User: The target is the bacterial integration host factor subunit beta: MSISKKELIRRIAQRNGQDTKVIETILDDTLEEIYQSLKAGESVNLRNFGTFYIKVYPTSAKFKFNPSQRLRKLFNWSSSYKGDI

The starting binder is a nanobody: QVQLQESGGGLVQAGGSLRLSCTTSGFTSNIYLVSWFRQAPGEEREFVGAIYTRDDSTYYADSVKGRFTISRDNAKNTFYLQMNSLKTEDTAVYYCAAFVRGSRGSDDLPLGFYWGQGTQVTVSS

Predicted starting complex, target first:
């Protein structure tokens, strides 16, 4: 189950008492800035959320997201051996 | 737009040496790494080696370690594949490919891999 960008905007606007068009503009600009940063080879670190980055291998490149500790706590870190806490 | 052109291929006897060149043009400061690949007739393209432009660190496939060396000359915008102790199984078309970072606010240089057209290397016994 997933929520759309429209529903995300509606929830934020309702929380802040704001026009959905104002929230949409800010969200679109935020996403565009993340896109431009990744395109330039920069990472985007959002404290308490995670880091967007590109990992470049000799044979390929992949977009990656590294969740923050706050997000990792949702999954009880002790259950993941590969991610060793 | 980034363009790559391989050169230096040809016929060489087994045990011999050959140096391939990959000359780059257009936005060359945005090149993050250059990889060399090769493809023999009827086979899948295989990785040969790579060089990262930040620190010149290099990576090689096991089949060529100790025989092939990758280097570059920034003044000439050229990457080299020095191939020594050549074997008949090294016969292939050799390609260079560059991973290129895009620029902020520019649509002229898409992020991604850019490929050369290839150069034939033939190793005779």
């Amino acid at each position: 189950m997933s929520i759309s960008k429209k529903e995300l905007i509606r929830r934020i606007a309702q929380r802040n008492g704001q026009d959905t068009k104002v929230i949409e503009t800010i969200l679109d600009d935020t996403l565009e800035e993340i896109y431009q940063s990744l395109k330039a080879g920069e990472s985007v670190n959002l404290r308490n959320f995670g880091t967007f980055y590109i990992k470049v291998y000799p044979t390929s490149a992949k977009f990656k997201f590294n969740p923050s500790q706050r997000l990792r706590k949702l999954f009880n870190w002790s259950s993941s051996y590969k991610g060793d806490i | 737009q980034v363009q790559l052109q391989e050169s230096g291929g040809g016929l060489v006897q087994a045990g011999g040496s050959l140096r391939l060149s990959c000359t780059t043009s257009g936005f060359t400061s945005n090149i993050y790494l250059v990889s060399w690949f090769r493809q023999a007739p009827g086979e899948e393209r295989e990785f040969v080696g790579a060089i990262y432009t930040r620190d010149d660190s290099t990576y090689y496939a096991d089949s060529v370690k100790g025989r092939f060396t990758i280097s570059r000359d920034n003044a000439k915008n050229t990457f080299y594949l020095q191939m020594n102790s050549l074997k008949t199984e090294d016969t292939a078309v050799y390609y260079c490919a560059a991973f290129v970072r895009g620029s902020r606010g520019s649509d002229d240089l898409p992020l991604g891999f850019y490929w050369g057209q290839g150069t034939q290397v033939t190793v005779s016994s």

How does it sit on the target?

Model: All structures and binding outcomes here come from computation, not measurement. Residues are numbered sequentially along each chain, without an antibody numbering scheme.

The binder's third hypervariable loop, CDR3, runs along a target helix and the following turn, from Glu33 to Glu42. Beside this lies a strand-and-loop stretch of the target, Val56 to Ala61, which meets all three binder loops and the framework residues Phe37 and Phe47.

User: Is the F113A variant better, worse or the same as the starting design for binding?

Model: It is predicted to be worse. Phe113 in CDR3 rests against the target's Thr59 and Ser60, and with alanine no reliable bound arrangement emerges. A methyl group probably cannot cover the surface that the ring does.

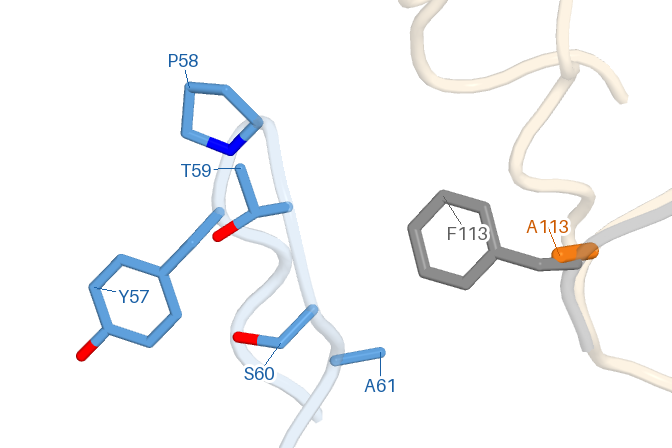
F113A is shown with the old side chain in gray, the new one in orange and target residues Tyr57 to Ala61 in blue. Here and below, any dashes link polar atoms that lie close in one sampled model; the text goes by what most predictions agree on, which may be fewer bonds.

User: If F99L were the only difference from the start, would binding remain the same?

Model: No, it is expected to decrease. Phe99 in CDR3 lies against the target's Val56 and Ala61, and the leucine variant cannot be placed with confidence. Leucine is also hydrophobic, so the ring's size or flat shape may matter.

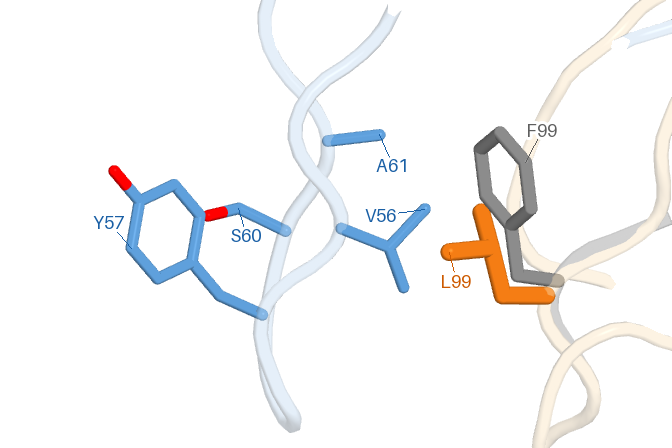
F99L is shown beside target Val56, Tyr57, Ser60 and Ala61.

User: Comment on whether G102L favours or disfavours binding.

Model: It disfavours predicted binding. Gly102 in CDR3 makes a backbone-to-backbone hydrogen bond with the target's Lys39, and leucine leaves the complex uncertain. Such a close approach may allow little room for a side chain.

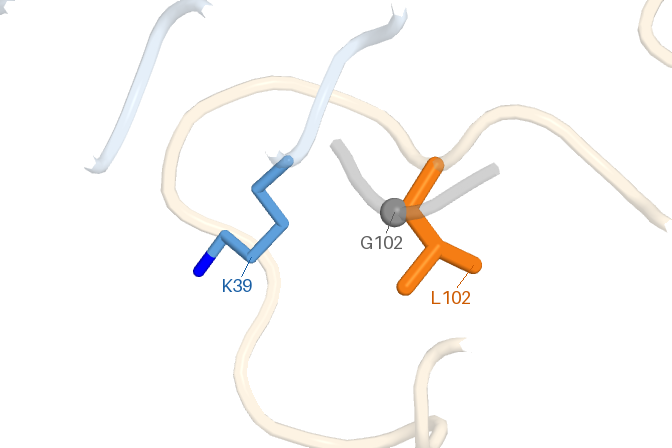
G102L is shown beside target Lys39.

User: Is R104L better, worse or the same?

Model: Worse, by prediction. Arg104 in CDR3 forms salt bridges with the target's Glu33 and Glu42, hydrogen bonds to its Ser37 and lies along its Gln36 and Ala40. Leucine can supply none of those polar interactions, which may be why no dependable complex emerges. The start remains the running best.

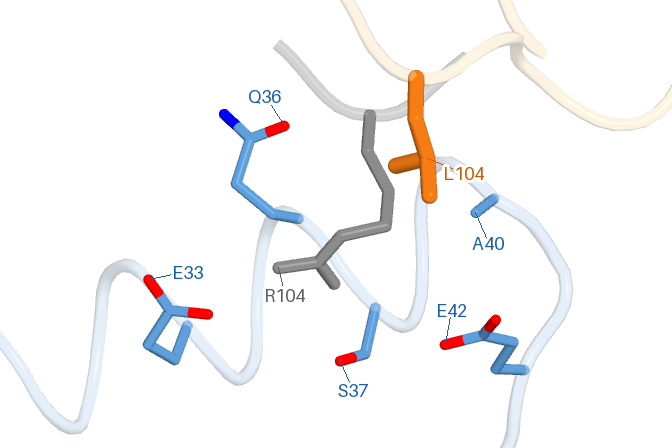
R104L is shown with target Glu33, Gln36, Ser37, Ala40 and Glu42.

User: With S103V as the only change, would binding stay the same?

Model: No, it is predicted to increase, and this variant becomes the running best. Both serine and valine at this CDR3 position hydrogen bond to the target's Lys39 through their backbone, so the contacts do not explain the gain. Valine's branched side chain might steady the loop.

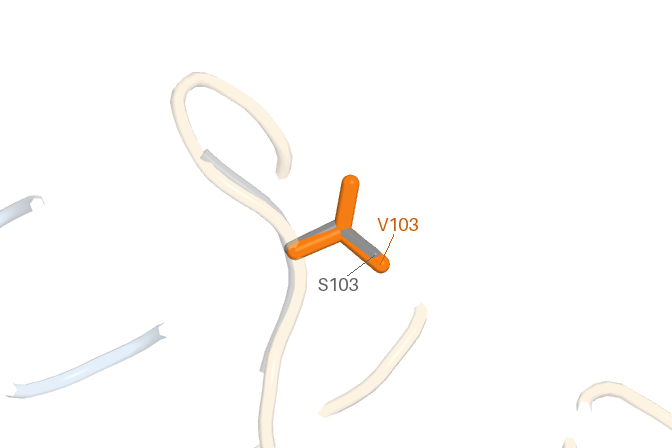
S103V is shown with no target residue near enough to draw.

User: Does R104Y favour or disfavour binding in that background?

Model: It does neither in the predictions, so arginine stays. Tyrosine gives up both salt bridges and the contacts with the target's Ser37 and Ala40, but hydrogen bonds to its Glu33 and still lies against its Gln36. Taken with the leucine step, this suggests that a long hydrogen-bond donor can serve here without a positive charge.

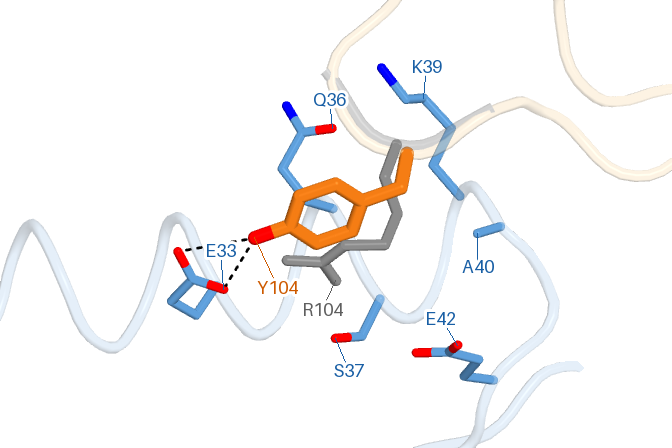
R104Y is shown with target Glu33, Gln36, Ser37, Lys39, Ala40 and Glu42.

User: Is Y32I better, worse or the same as the running best?

Model: Its computed binding is better, and the substitution is carried forward with S103V. This CDR1 position touches the target's Val56 before and after. A compact aliphatic side chain may fit that valine more comfortably, though the unchanged contact leaves the reason open.

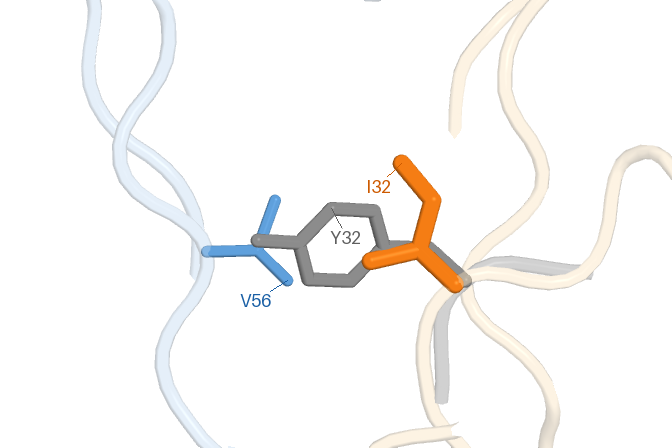
Y32I is shown beside target Val56.

User: If G102S were the only difference from the running best, would binding remain the same?

Model: No, it is predicted to fall sharply. Glycine's backbone bonds to that of the target's Lys39, whereas the serine variant has no trustworthy placement. Since a small polar residue and a larger hydrophobic one both do harm, CDR3 probably needs glycine's lack of bulk or its unusual backbone angles.

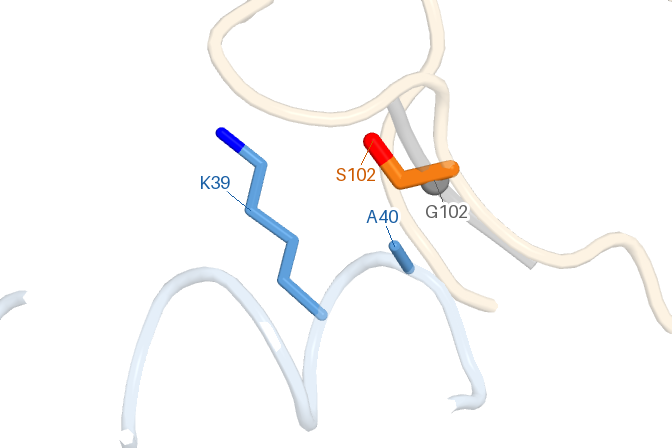
G102S is shown beside target Lys39 and Ala40.

User: Comment on whether Y52I favours or disfavours binding.

Model: It strongly disfavours modelled binding. In the running best, Tyr52 in CDR2 hydrogen bonds to the backbone of the target's Val56. With isoleucine, the binder finds no convincing position, plausibly because it lacks both the hydroxyl and the reach for that bond.

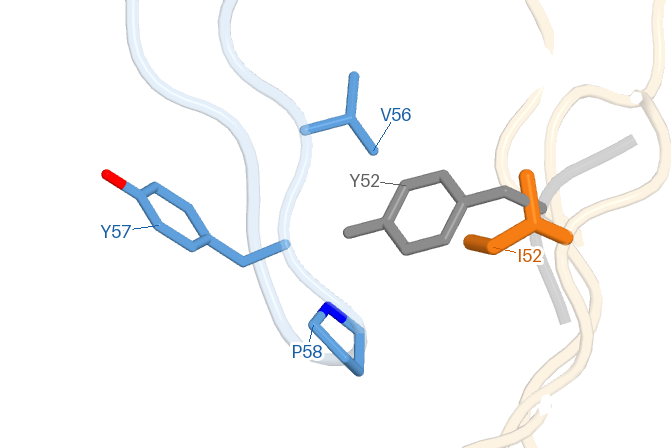
Y52I is shown with target Val56, Tyr57 and Pro58.

User: Is A50I better, worse or the same?

Model: It is predicted to be far worse. Ala50 in CDR2 sits against the target's Pro58, which also meets the binder's Leu33, Ser35 and Phe47. Isoleucine yields no reliable complex, perhaps because it fills space that the proline needs.

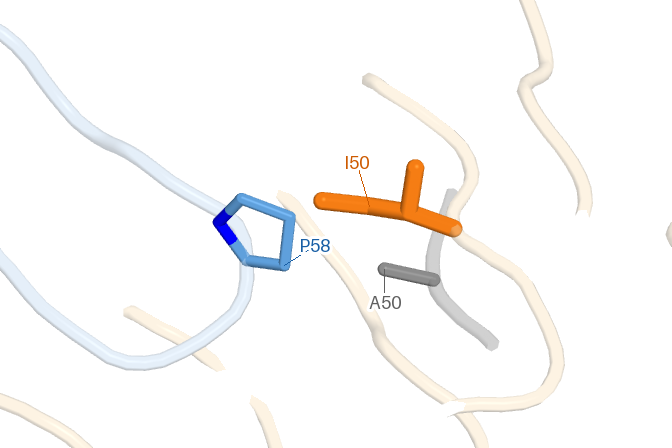
A50I is shown beside target Pro58.

User: Would binding remain the same with R101W alone added?

Model: No, it is expected to increase, and the substitution joins the running best. Arg101 in CDR3 touches the target's Ala40 and Gly41. Tryptophan keeps both and also reaches the target's Ile54 and Val56, spanning the helix end and the strand. The gain could come from covering that hydrophobic surface or from removing arginine.

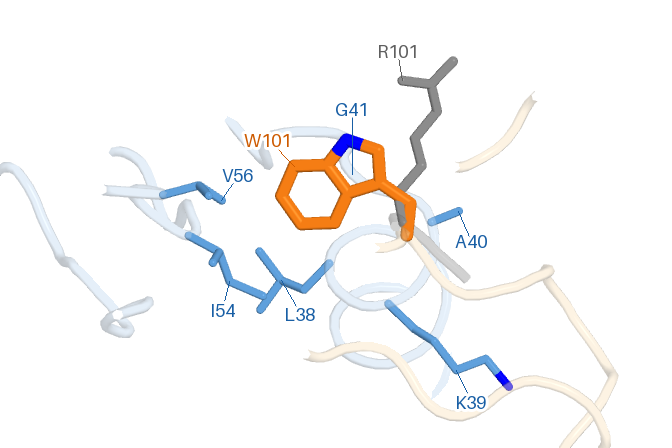
R101W is shown with target Leu38 to Gly41, Ile54 and Val56.

User: Does F99M favour or disfavour binding?

Model: It disfavours binding in the predictions. Methionine still meets the target's Val56 and Ala61. Elsewhere, binder Tyr52 gains contact with target Pro58, while binder Asp107 loses its salt bridge to target Lys39. As leucine also falls short, the rigid aromatic ring may help hold CDR3 in shape.

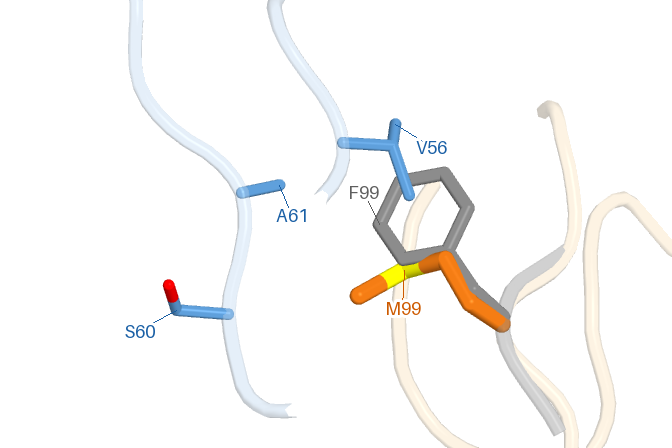
F99M is shown with target Val56, Ser60 and Ala61.

User: Is A50W better, worse or the same as the running best?

Model: Its computed binding is far worse. Tryptophan still touches the target's Pro58, and binder Phe113 now does too. However, binder Leu33 loses that proline, binder Phe47 loses target Thr59, and binder Tyr52 loses its bond to target Val56. As with isoleucine, bulk here seems to disrupt the surrounding fit.

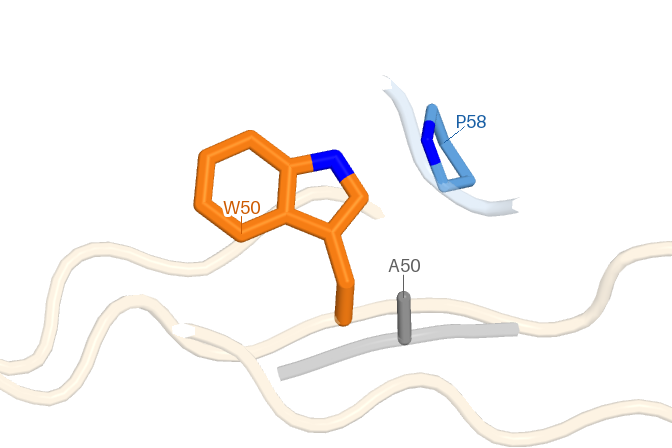
A50W is shown beside target Pro58.

User: If the binder's D56G were the only difference, would binding remain the same?

Model: Yes, it is predicted to stay about the same, and aspartate is retained. Neither residue at this CDR2 position makes lasting contact with the target, which probably explains why losing the charge matters little.

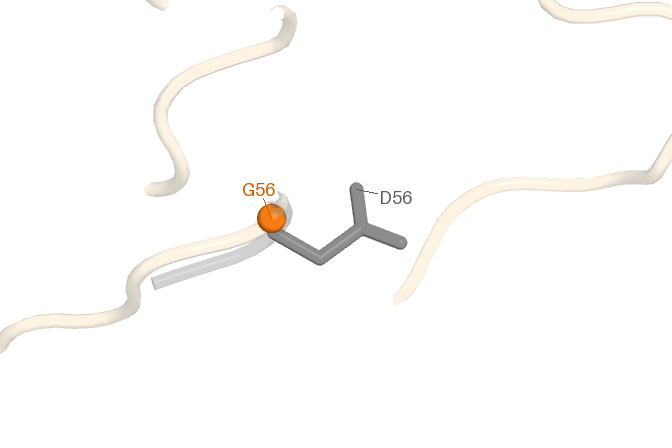
D56G is shown with no target residue close enough to appear.

User: Comment on whether L33V favours or disfavours binding.

Model: It does neither, as modelled, so leucine stays. Leu33 in CDR1 rests on the target's Pro58, while the shorter valine only grazes the target's Val56, Tyr57 and Pro58. The binder's Tyr52 and Phe113 both gain contact with that proline, which may compensate.

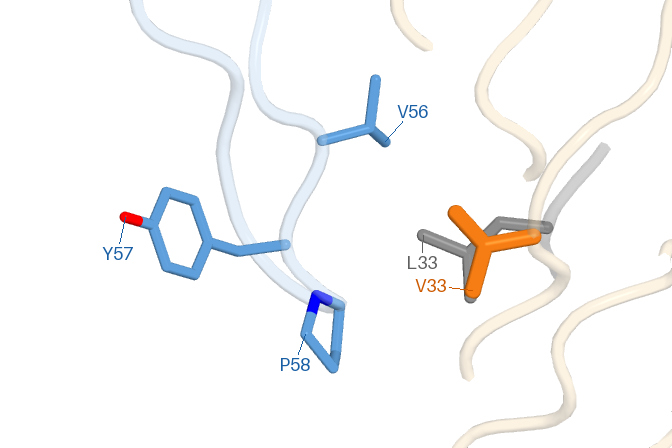
L33V is shown with target Val56, Tyr57 and Pro58.

User: Is W101N better, worse or the same?

Model: Predicted binding is about the same, and tryptophan stays. Asparagine keeps contact with the target's Ala40 but loses its Gly41, Ile54 and Val56. Tryptophan's wider coverage is therefore unlikely to be the whole reason it beats arginine. Both replacements remove a positive charge near the target's Lys39, which is one possible explanation.

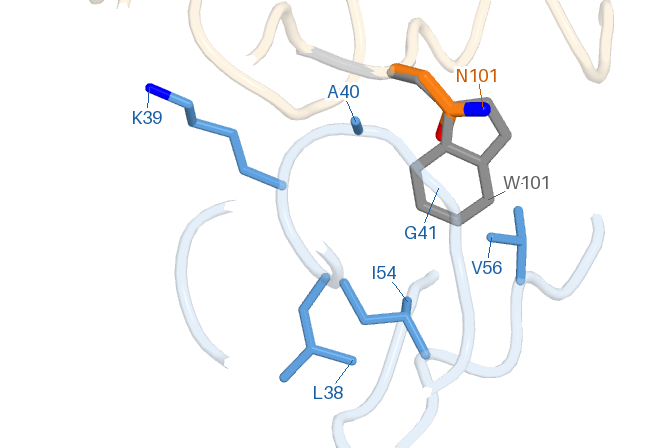
W101N is shown with target Leu38 to Gly41, Ile54 and Val56.

User: Which design is best overall?

Model: The one carrying Y32I, R101W and S103V: QVQLQESGGGLVQAGGSLRLSCTTSGFTSNIILVSWFRQAPGEEREFVGAIYTRDDSTYYADSVKGRFTISRDNAKNTFYLQMNSLKTEDTAVYYCAAFVWGVRGSDDLPLGFYWGQGTQVTVSS

It is predicted to bind far better than the start, with moderate confidence in the modelled interface.

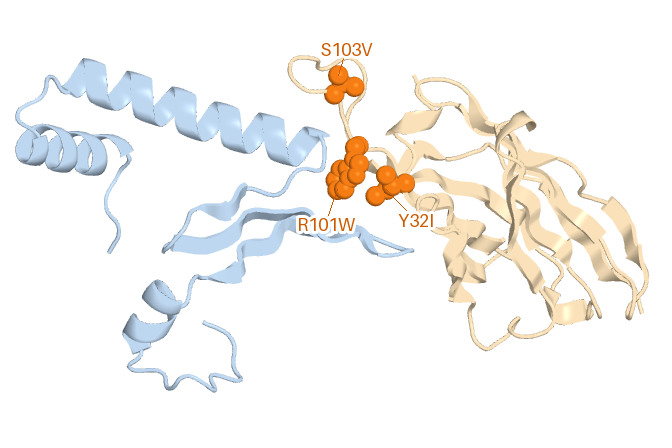
The whole complex is shown with the target in pale blue, the binder in pale orange and the side chains that differ from the start as orange spheres.

User: What does this target want from a binder?

Model: The predictions favour a binder that holds two neighbouring surfaces. At the target's helix, the CDR3 backbone hydrogen bonds to Gln36 and Lys39, and binder Asp107 pairs with that lysine. In this loop they favour glycine at 102, valine over serine at 103, and a long hydrogen-bond donor, arginine or tyrosine, at 104. At 101, uncharged tryptophan or asparagine is preferred to arginine.

Along the target's Val56 to Ala61, they favour a close, largely hydrophobic fit. On the binder, that means isoleucine over tyrosine at 32, phenylalanine at 99 and 113, tyrosine at 52 for its bond to the target backbone, and a small alanine at 50 facing the target's Pro58. The binder's Ser35, Phe37 and Phe47 also line this surface, but no step tests them. Valine at binder position 33 and glycine at 56 are tolerated.

The largest predicted losses come from bulk at binder position 50, serine at 102 and isoleucine at 52. The predictions also advise against leucine at 102 or 104, and against giving up the rings at 99 and 113.